The target is a GYD family protein from Devosia.

Target sequence: MSKYIMLLNWTDQGIKTIKDSAGRYDAAKASAKQAGITFEAVYMTFGQYDQLIVADAPSDEAIATFILRASALGNVRGTTLKAFDESQYRKITAAV

Starting antibody Fv: VH: EVQLVQSGAEVKKPGSSVKVSCKASGYNLLLFAIHWVRQAPGQSLEWIGYIDALTSKIDYNQKFKNRATLTVDNPTNTAYMELSSLRSEDTAFYYCVNEPFFIFYWGQGTLVTVSS VL: DIQLTQSPSTLSASVGDRVTITCRASESFDEEKKEYLTWFQQKPGKAPKLLMYAASNLASGVPSRFSGSGSGTEFTLTISSLQPDDFATYYCQQSWKRPWSFGQGTKVEVK

Predicted starting complex, target first:
Amino acid sequence: MSKYIMLLNWTDQGIKTIKDSAGRYDAAKASAKQAGITFEAVYMTFGQYDQLIVADAPSDEAIATFILRASALGNVRGTTLKAFDESQYRKITAAV
Amino acid sequence: EVQLVQSGAEVKKPGSSVKVSCKASGYNLLLFAIHWVRQAPGQSLEWIGYIDALTSKIDYNQKFKNRATLTVDNPTNTAYMELSSLRSEDTAFYYCVNEPFFIFYWGQGTLVTVSS
Amino acid sequence: DIQLTQSPSTLSASVGDRVTITCRASESFDEEKKEYLTWFQQKPGKAPKLLMYAASNLASGVPSRFSGSGSGTEFTLTISSLQPDDFATYYCQQSWKRPWSFGQGTKVEVK
Repeated sequence: MSKYIMLLNWTDQGIKTIKDSAGRYDAAKASAKQAGITFEAVYMTFGQYDQLIVADAPSDEAIATFILRASALGNVRGTTLKAFDESQYRKITAAV
Repeated sequence: EVQLVQSGAEVKKPGSSVKVSCKASGYNLLLFAIHWVRQAPGQSLEWIGYIDALTSKIDYNQKFKNRATLTVDNPTNTAYMELSSLRSEDTAFYYCVNEPFFIFYWGQGTLVTVSS
Repeated sequence: DIQLTQSPSTLSASVGDRVTITCRASESFDEEKKEYLTWFQQKPGKAPKLLMYAASNLASGVPSRFSGSGSGTEFTLTISSLQPDDFATYYCQQSWKRPWSFGQGTKVEVK
């Protein structure tokens, strides 16, 4: 399992139907679970991005497939970061 | 928008096979898994199986595993369901279903009648 | 396999009535599984139409008189004030486990 951070913005379609956003999130979370992906946290944010989602996924291919499918619905676009939790961060930097 | 258009009604004899098509328009339907569901007249719905062309996954309801074959033709954006060794109890409306993130899109249905 | 049992099988009602349809699952849907419970409406000669997904979320274009709730083994679809367009058959469906299962249906008909 690897950790990812999804930084998302609503598209024009997504913001015009913003009242549906929580339902879309619930559906996305359930659909992700069917692919072995767990959403650990979600935040609506001010600034450059509209949402931040912390996820665990079994592979790069699994999360990539999910992101393409979610983006294809036309409500969100974003950037996805591969992330290392605190324990991994400490281990990696200690080995340098 | 998304539209699923299925092939027309068919009348078949017991023991034969039927192949139902489901053509998508509006976008590349095959990005999401395609499920097949049937409904005998006046009865509830029954899941046959699914095919996910993007991940190459296929699974069948055990009831149909040796008689149903699900395929996808990417160039034509068309899914197919073939059911062999037909019996009278296979008389039903057959639906293709796409459900991206639980937003269910249904084909119009194909009536398959199996009678001697 | 998960069995879904709806009650009642048939319901006679008048315009304006509050209508409640129950779907009982053969195994418990906890908080993480209830999102796999879906409701459909079907009229004669037509494919099913999505009403509710993830147990309580209205599909696009569905009037707010429809609502869904439930957890564990019991889920309900409620129509707060029945309208002429609501006479139809209603199905619950689950996609937590394969095969998908559907309830046997509840026909809502004119009293």

All structures and binding outcomes described here are computational estimates, and none has been measured.

The first design combines F102Y in the antibody's heavy chain (HC) with Y53H in its light chain (LC), each chain numbered sequentially, and the predicted effect is negative. HC Phe102, in CDR-H3, rests against target Ala27 and Ala30, whereas tyrosine shifts to Ala30 and Ser31. The framework residue LC Tyr53 covers target Gly23 and Ala27, but histidine reaches only Gly23. LC Ser95 also loses its backbone hydrogen bond to target Gln34. Both mutated positions let go of Ala27, which may explain the setback.

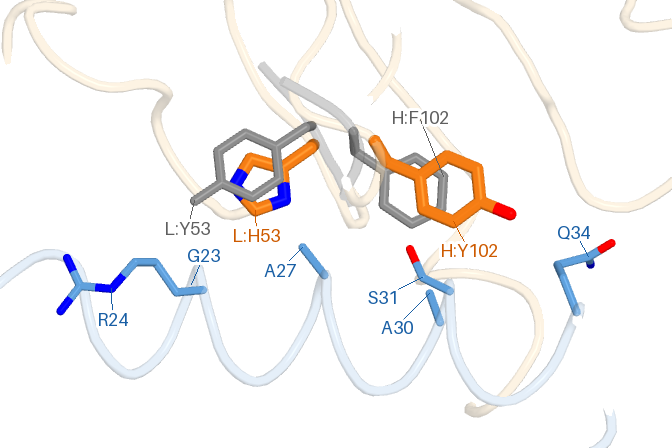
HC F102Y and LC Y53H near target Gly23, Ala27, Ala30 and Ser31, with old side chains in gray, new ones in orange and target residues in blue. The close-ups each come from a single predicted structure, whose polar contacts are dashed; the discussion ignores those that don't recur across predictions.

HC F101R, also made from the starting design, has a strongly negative predicted effect. HC Phe101 extends from CDR-H3 to lie among the target's helical residues Ala28, Ser31, Phe66, Arg69, Ala70 and Leu73. With arginine, the antibody cannot be placed reliably on the target. This largely nonpolar pocket probably offers little compensation for burying a charge.

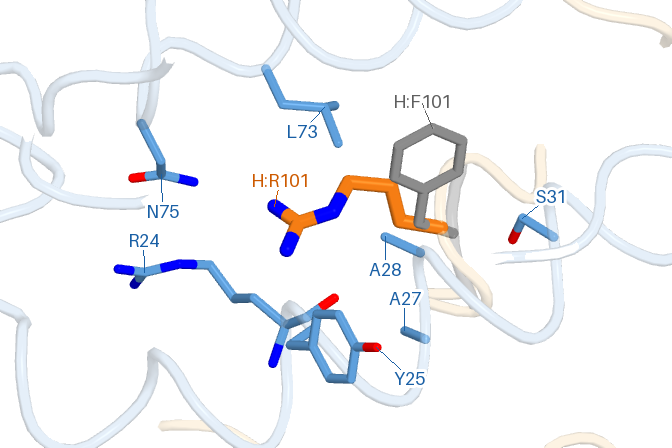
HC F101R laid onto the earlier design's pose, near target Ala27, Ala28, Ser31 and Leu73.

For the neighbouring mutation HC P100Q, the predicted effect is positive, making this the best design so far. Proline sits against target Leu73, while glutamine only grazes it, and the hydrogen bond from LC Asn57 to target Asp26 disappears. These contacts do not explain the gain. Removing proline's backbone constraint may let CDR-H3 settle more comfortably.

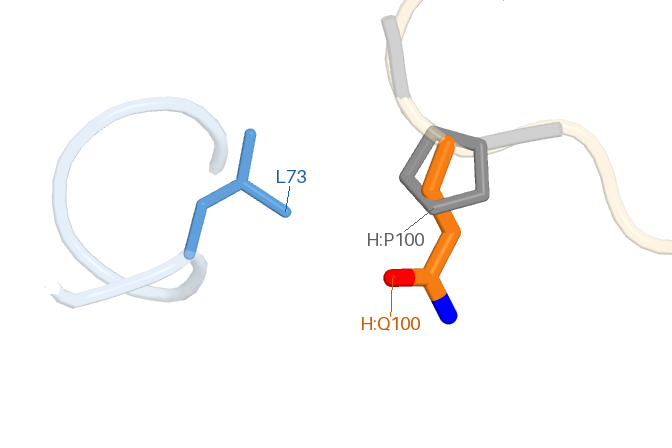
HC P100Q beside target Leu73.

Adding HC L30V, in CDR-H1, is predicted to be roughly neutral, and the mutation is not kept. Leucine and valine both merely brush target Arg69, so shortening the side chain probably matters little. Elsewhere, LC Glu32 and LC Tyr36 gain contacts with target Lys33, and LC Tyr53 with target Gly23, without evident benefit.

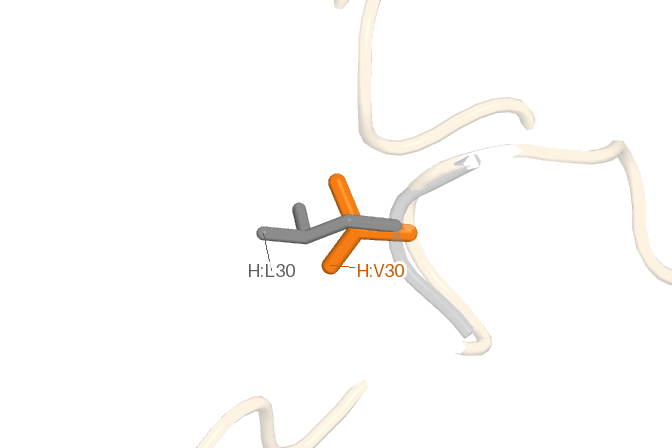
HC L30V, with no target residue close enough to be drawn.

The next design pairs LC E32D with LC N57Y. Its predicted effect is positive, and both mutations are carried forward. In CDR-L2, LC Asn57 makes only glancing contact with target Gly23 and Asp26. Tyrosine lies across Ala22, Gly23 and Asp26 and hydrogen-bonds to the aspartate. In CDR-L1, shortening LC Glu32 gives up a salt bridge to target Lys33. A broad ring plausibly suits the helix surface left open by alanine and glycine, although the gain belongs to the pair.

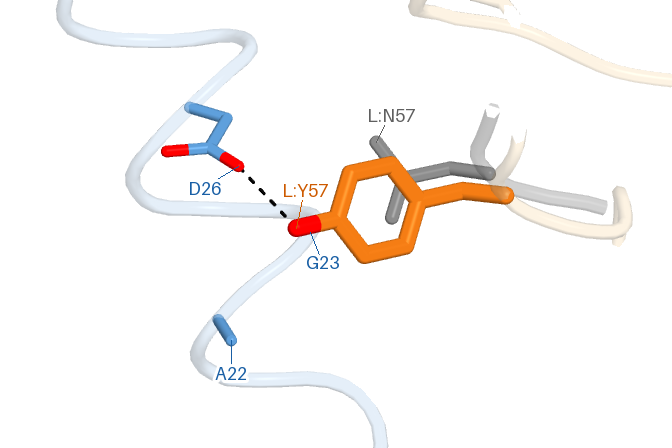
LC N57Y beside target Ala22, Gly23 and Asp26.

Together, HC E99S and HC F101L have a strongly negative predicted effect. HC Glu99 has only a faint contact with target Gln34, and serine makes no lasting one. Leucine at HC 101 retains target Ala28, Ser31, Ala70 and Leu73 but loses Phe66 and Arg69. HC Leu30 gains a backbone hydrogen bond to target Arg69, while HC Leu54 leaves target Thr65. Incomplete filling of the pocket is a likely cause, though removing the glutamate may contribute.

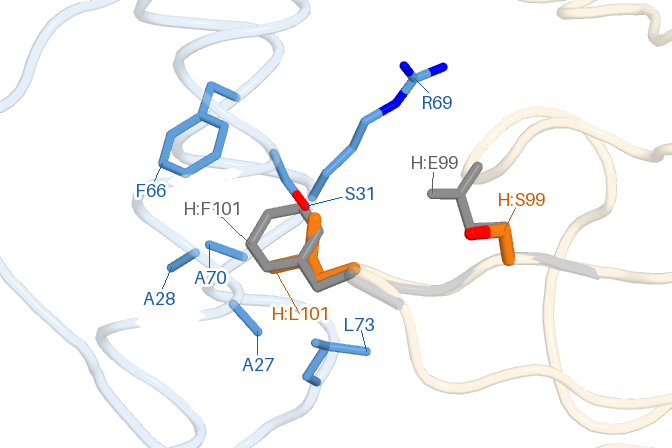
HC F101L and HC E99S with target Ala28, Ser31, Phe66, Arg69, Ala70 and Leu73.

When HC Q100Y is combined with LC Y57M, the predicted effect is strongly negative. In the best design so far, HC Gln100 now rests on target Leu73, and LC Tyr57 covers target Ala22, Gly23 and Asp26. The variant has no dependable modelled pose. Methionine lacks tyrosine's ring and hydroxyl, and a bulky ring at HC 100 might disturb CDR-H3, but these possibilities cannot be separated.

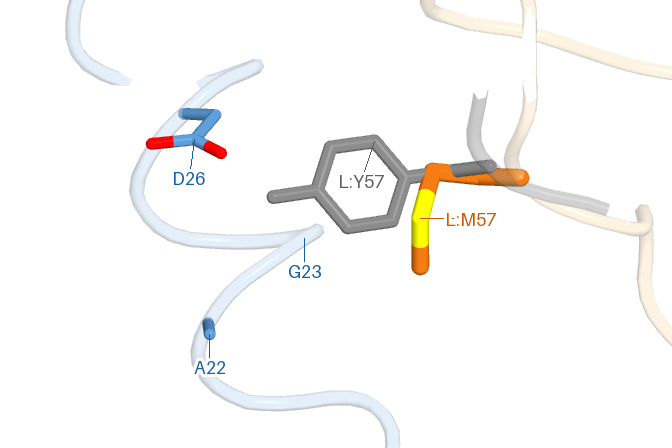
LC Y57M beside target Ala22, Gly23 and Asp26.

HC L31I leaves the prediction essentially unchanged, so leucine stays. This CDR-H1 residue hydrogen-bonds to target Arg69 through its backbone, which either amino acid can supply. Isoleucine keeps that bond and adds packing against the arginine, apparently of little value.

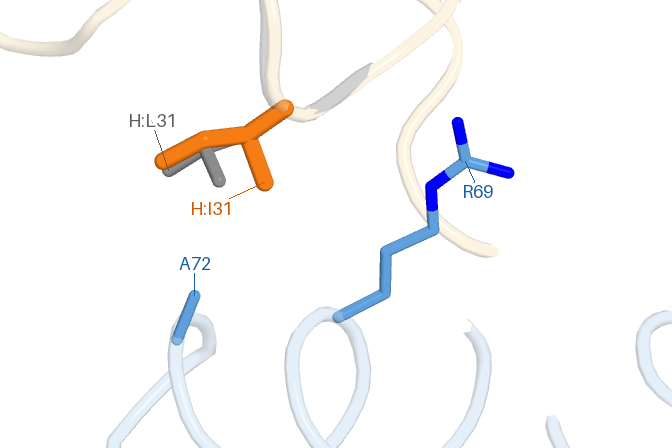
HC L31I near target Arg69 and Ala72.

A strongly negative predicted effect follows from HC F101T. The small, polar threonine reaches only target Ala27, abandoning the pocket that phenylalanine fills. The light chain also loses packing against target Ala22, Asp26 and Lys33, although LC Asp32 gains a salt bridge to that lysine. Because this mutation is made alone, it suggests that the ring both fills the pocket and helps seat the rest of the antibody.

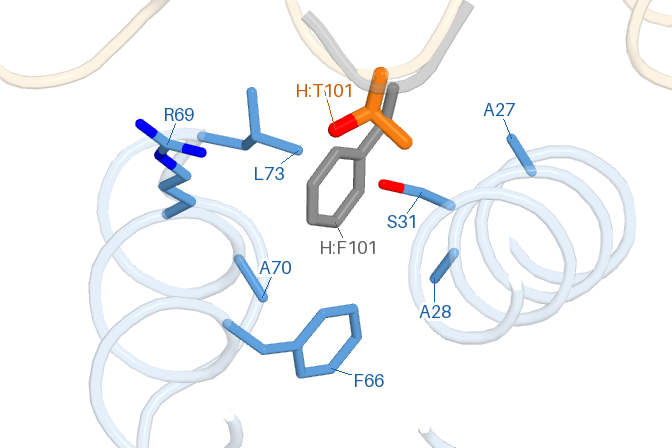
HC F101T with target Ala27, Ala28, Ser31, Phe66, Arg69, Ala70 and Leu73.

The design carrying HC F102G and LC Y57N has a negative predicted effect. HC Phe102 here touches target Ala27, Ala30 and Ser31, and LC Tyr57 touches target Ala22, Gly23 and Asp26. Neither replacement holds a stable contact. Among other shifts, LC Asp32 pairs with target Lys33, and LC Tyr36 moves its hydrogen bond from the backbone of target Ala30 to that of Ser31. Uncovering the helix probably accounts for the decline, with each mutation's share unknown.

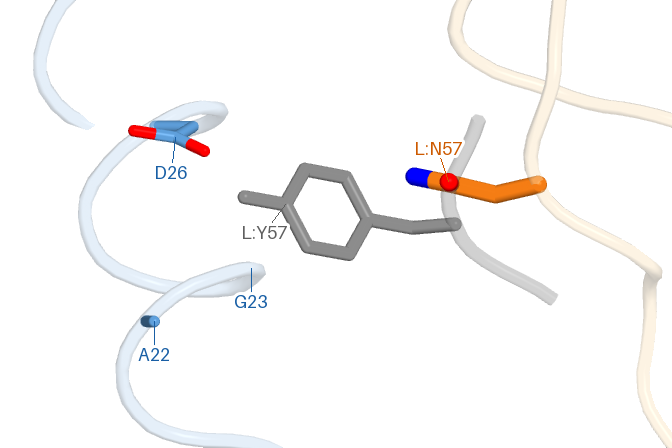
LC Y57N beside target Ala22, Gly23 and Asp26.

For HC T55S with HC F101I, the predicted effect is strongly negative. HC Thr55, in CDR-H2, skims target Thr65 and Arg69, and serine skims only the arginine. Isoleucine at HC 101 keeps much of the pocket and adds target Ala27 but, like leucine, misses Phe66 and Arg69. LC Trp96 also leaves target Lys33. Neither aliphatic replacement is tested alone, yet their shared pattern suggests that the pocket needs the ring's reach and shape as well as its hydrophobicity.

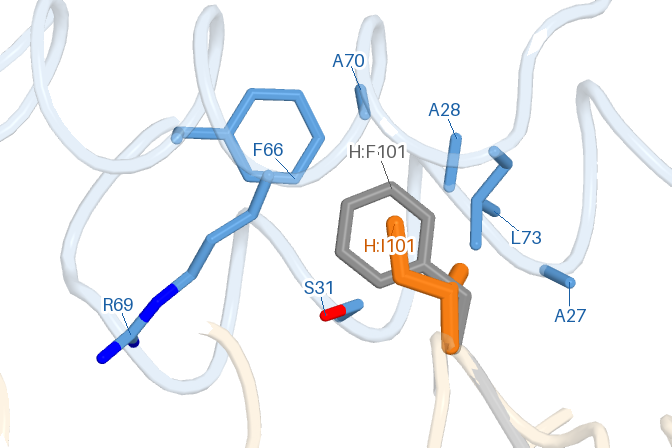
HC F101I with target Ala27, Ala28, Ser31, Phe66, Arg69, Ala70 and Leu73.

Pairing HC L54W with LC Y53L gives a strongly negative predicted effect. Beforehand, HC Leu54 in CDR-H2 lies against target Thr65 and Arg69, and LC Tyr53 against target Gly23 and Ala27. Afterwards, the complex is too uncertain for contacts to be read. Tryptophan may crowd its site, or leucine may cover the flat glycine and alanine surface poorly.

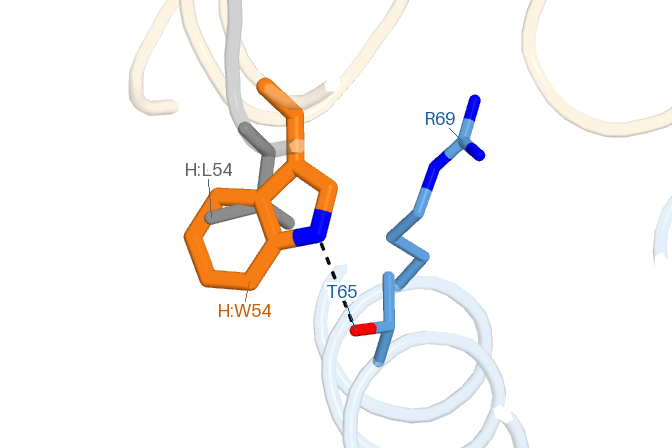
HC L54W near target Thr65 and Arg69.

HC F102L has a positive predicted effect and joins the best design so far. Phenylalanine spans target Ala27, Ala30 and Ser31, while leucine touches only Ala27. However, LC Asp32 gains a salt bridge to target Lys33, and LC Trp96, in CDR-L3, gains a backbone hydrogen bond to target Gln34. Leucine's particular shape may let the light chain fit more closely, so that less contact at one position accompanies a better interface overall.

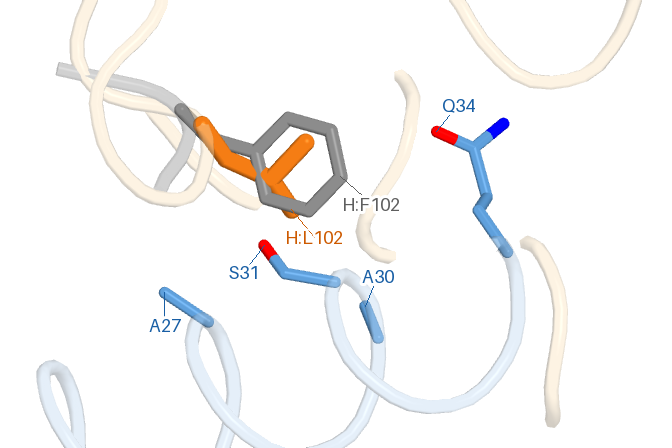
HC F102L with target Ala27, Ala30, Ser31 and Gln34.

With HC T55I and LC E35L added, the predicted effect is positive, and both are retained. HC Ile55 remains peripheral, just grazing target Thr65. In CDR-L1, LC Glu35 lies against target Asp26 and Ala30, bringing its negative charge close to the aspartate's. Leucine preserves the packing without the charge. Meanwhile, LC Asp32 switches its salt bridge from target Lys33 to Lys29, HC Leu102 reaches target Ala30, and LC Trp96 leaves target Lys33. Relief of repulsion is a plausible explanation, though no design isolates it.

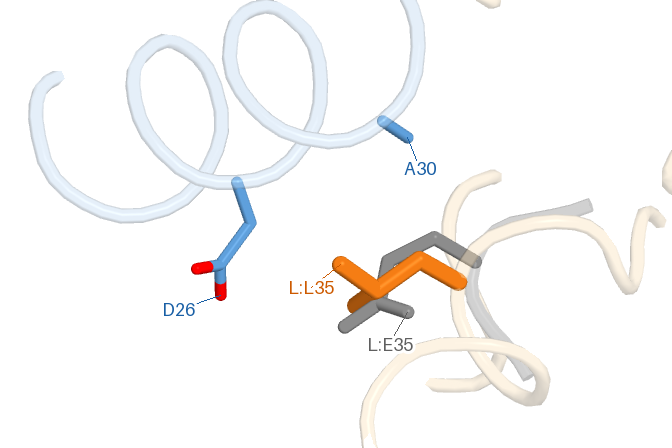
LC E35L beside target Asp26 and Ala30.

The predicted effect of HC L30Y with HC L102I is negative. Neither leucine nor tyrosine at HC 30 engages the target consistently, and isoleucine at HC 102 meets target Ala27 and Ala30 just as leucine does. The backbone hydrogen bond to target Gln34 passes from LC Trp96 to LC Ser95, and LC Asp32 regains its salt bridge to target Lys33. These changes offer no clear reason for the decline.

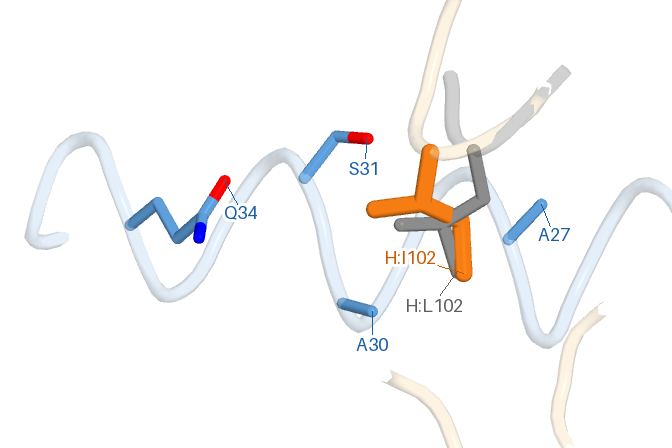
HC L102I with target Ala27, Ala30, Ser31 and Gln34.

Combining HC D52E and LC D32N produces a strongly negative predicted effect. In CDR-H2, the longer glutamate preserves the salt bridge of HC Asp52 to target Arg69 and adds packing there, but HC Leu54 loses its contact with that arginine. Neutral LC Asn32 forfeits the salt bridge to target Lys29 and only brushes Lys33. HC Leu102 also leaves target Ala30, and LC Leu35 leaves target Asp26. The lost charge, the added length or both may unsettle the fit.

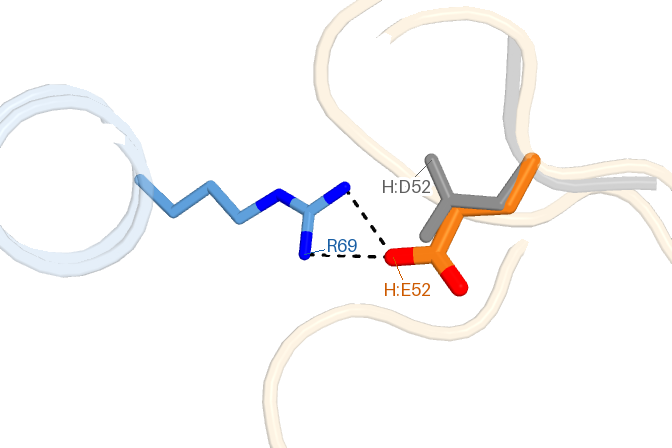
HC D52E beside target Arg69.

The best design overall carries HC T55I, P100Q and F102L with LC E32D, E35L and N57Y. Relative to the start, their combined predicted effect is strongly positive, and the interface is modelled with confidence.

Final antibody Fv: VH: EVQLVQSGAEVKKPGSSVKVSCKASGYNLLLFAIHWVRQAPGQSLEWIGYIDALISKIDYNQKFKNRATLTVDNPTNTAYMELSSLRSEDTAFYYCVNEQFLIFYWGQGTLVTVSS VL: DIQLTQSPSTLSASVGDRVTITCRASESFDEDKKLYLTWFQQKPGKAPKLLMYAASYLASGVPSRFSGSGSGTEFTLTISSLQPDDFATYYCQQSWKRPWSFGQGTKVEVK

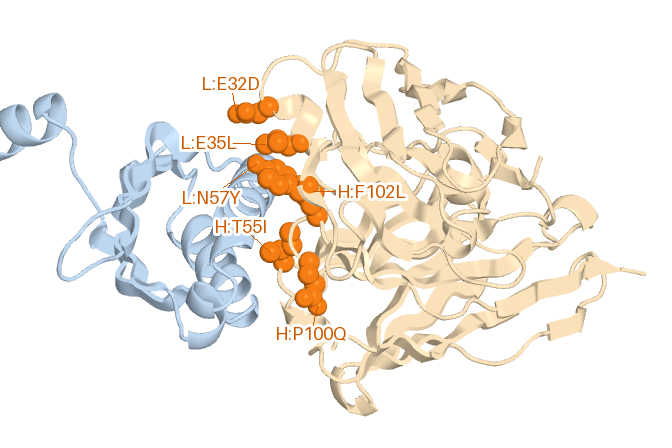
The whole final complex, with the target in pale blue, the binder in pale orange and side chains that differ from the start as orange spheres.

Above all, the predictions favor phenylalanine at HC 101, filling the pocket formed by target Ala28, Ser31, Phe66, Arg69, Ala70 and Leu73. Around it, the favored design holds target Arg69 with a salt bridge from HC Asp52, a backbone hydrogen bond from HC Leu31, and packing from HC Phe32 and HC Leu54. Glutamine is preferred to proline at HC 100, and leucine to phenylalanine at HC 102.

Along the target helix from Ala22 to Gln34, the predictions favor covering the small side chains and pairing the polar ones. LC Tyr53 and LC Tyr57 lay rings around target Gly23, uncharged LC Leu35 sits beside target Asp26, and acidic LC Asp32 meets a target lysine. LC Tyr36 and the backbone of LC Trp96 supply hydrogen bonds to target Ala30 and Gln34. The light-chain preferences are less certain, because every mutation there comes with a partner.

The predictions argue most firmly against a charged, small or aliphatic residue at HC 101. More tentatively, they discourage replacing the tyrosines at LC 53 and LC 57, removing the side chain at HC 102, enlarging HC 52 or HC 54, neutralizing LC 32, or placing a negative charge next to target Asp26.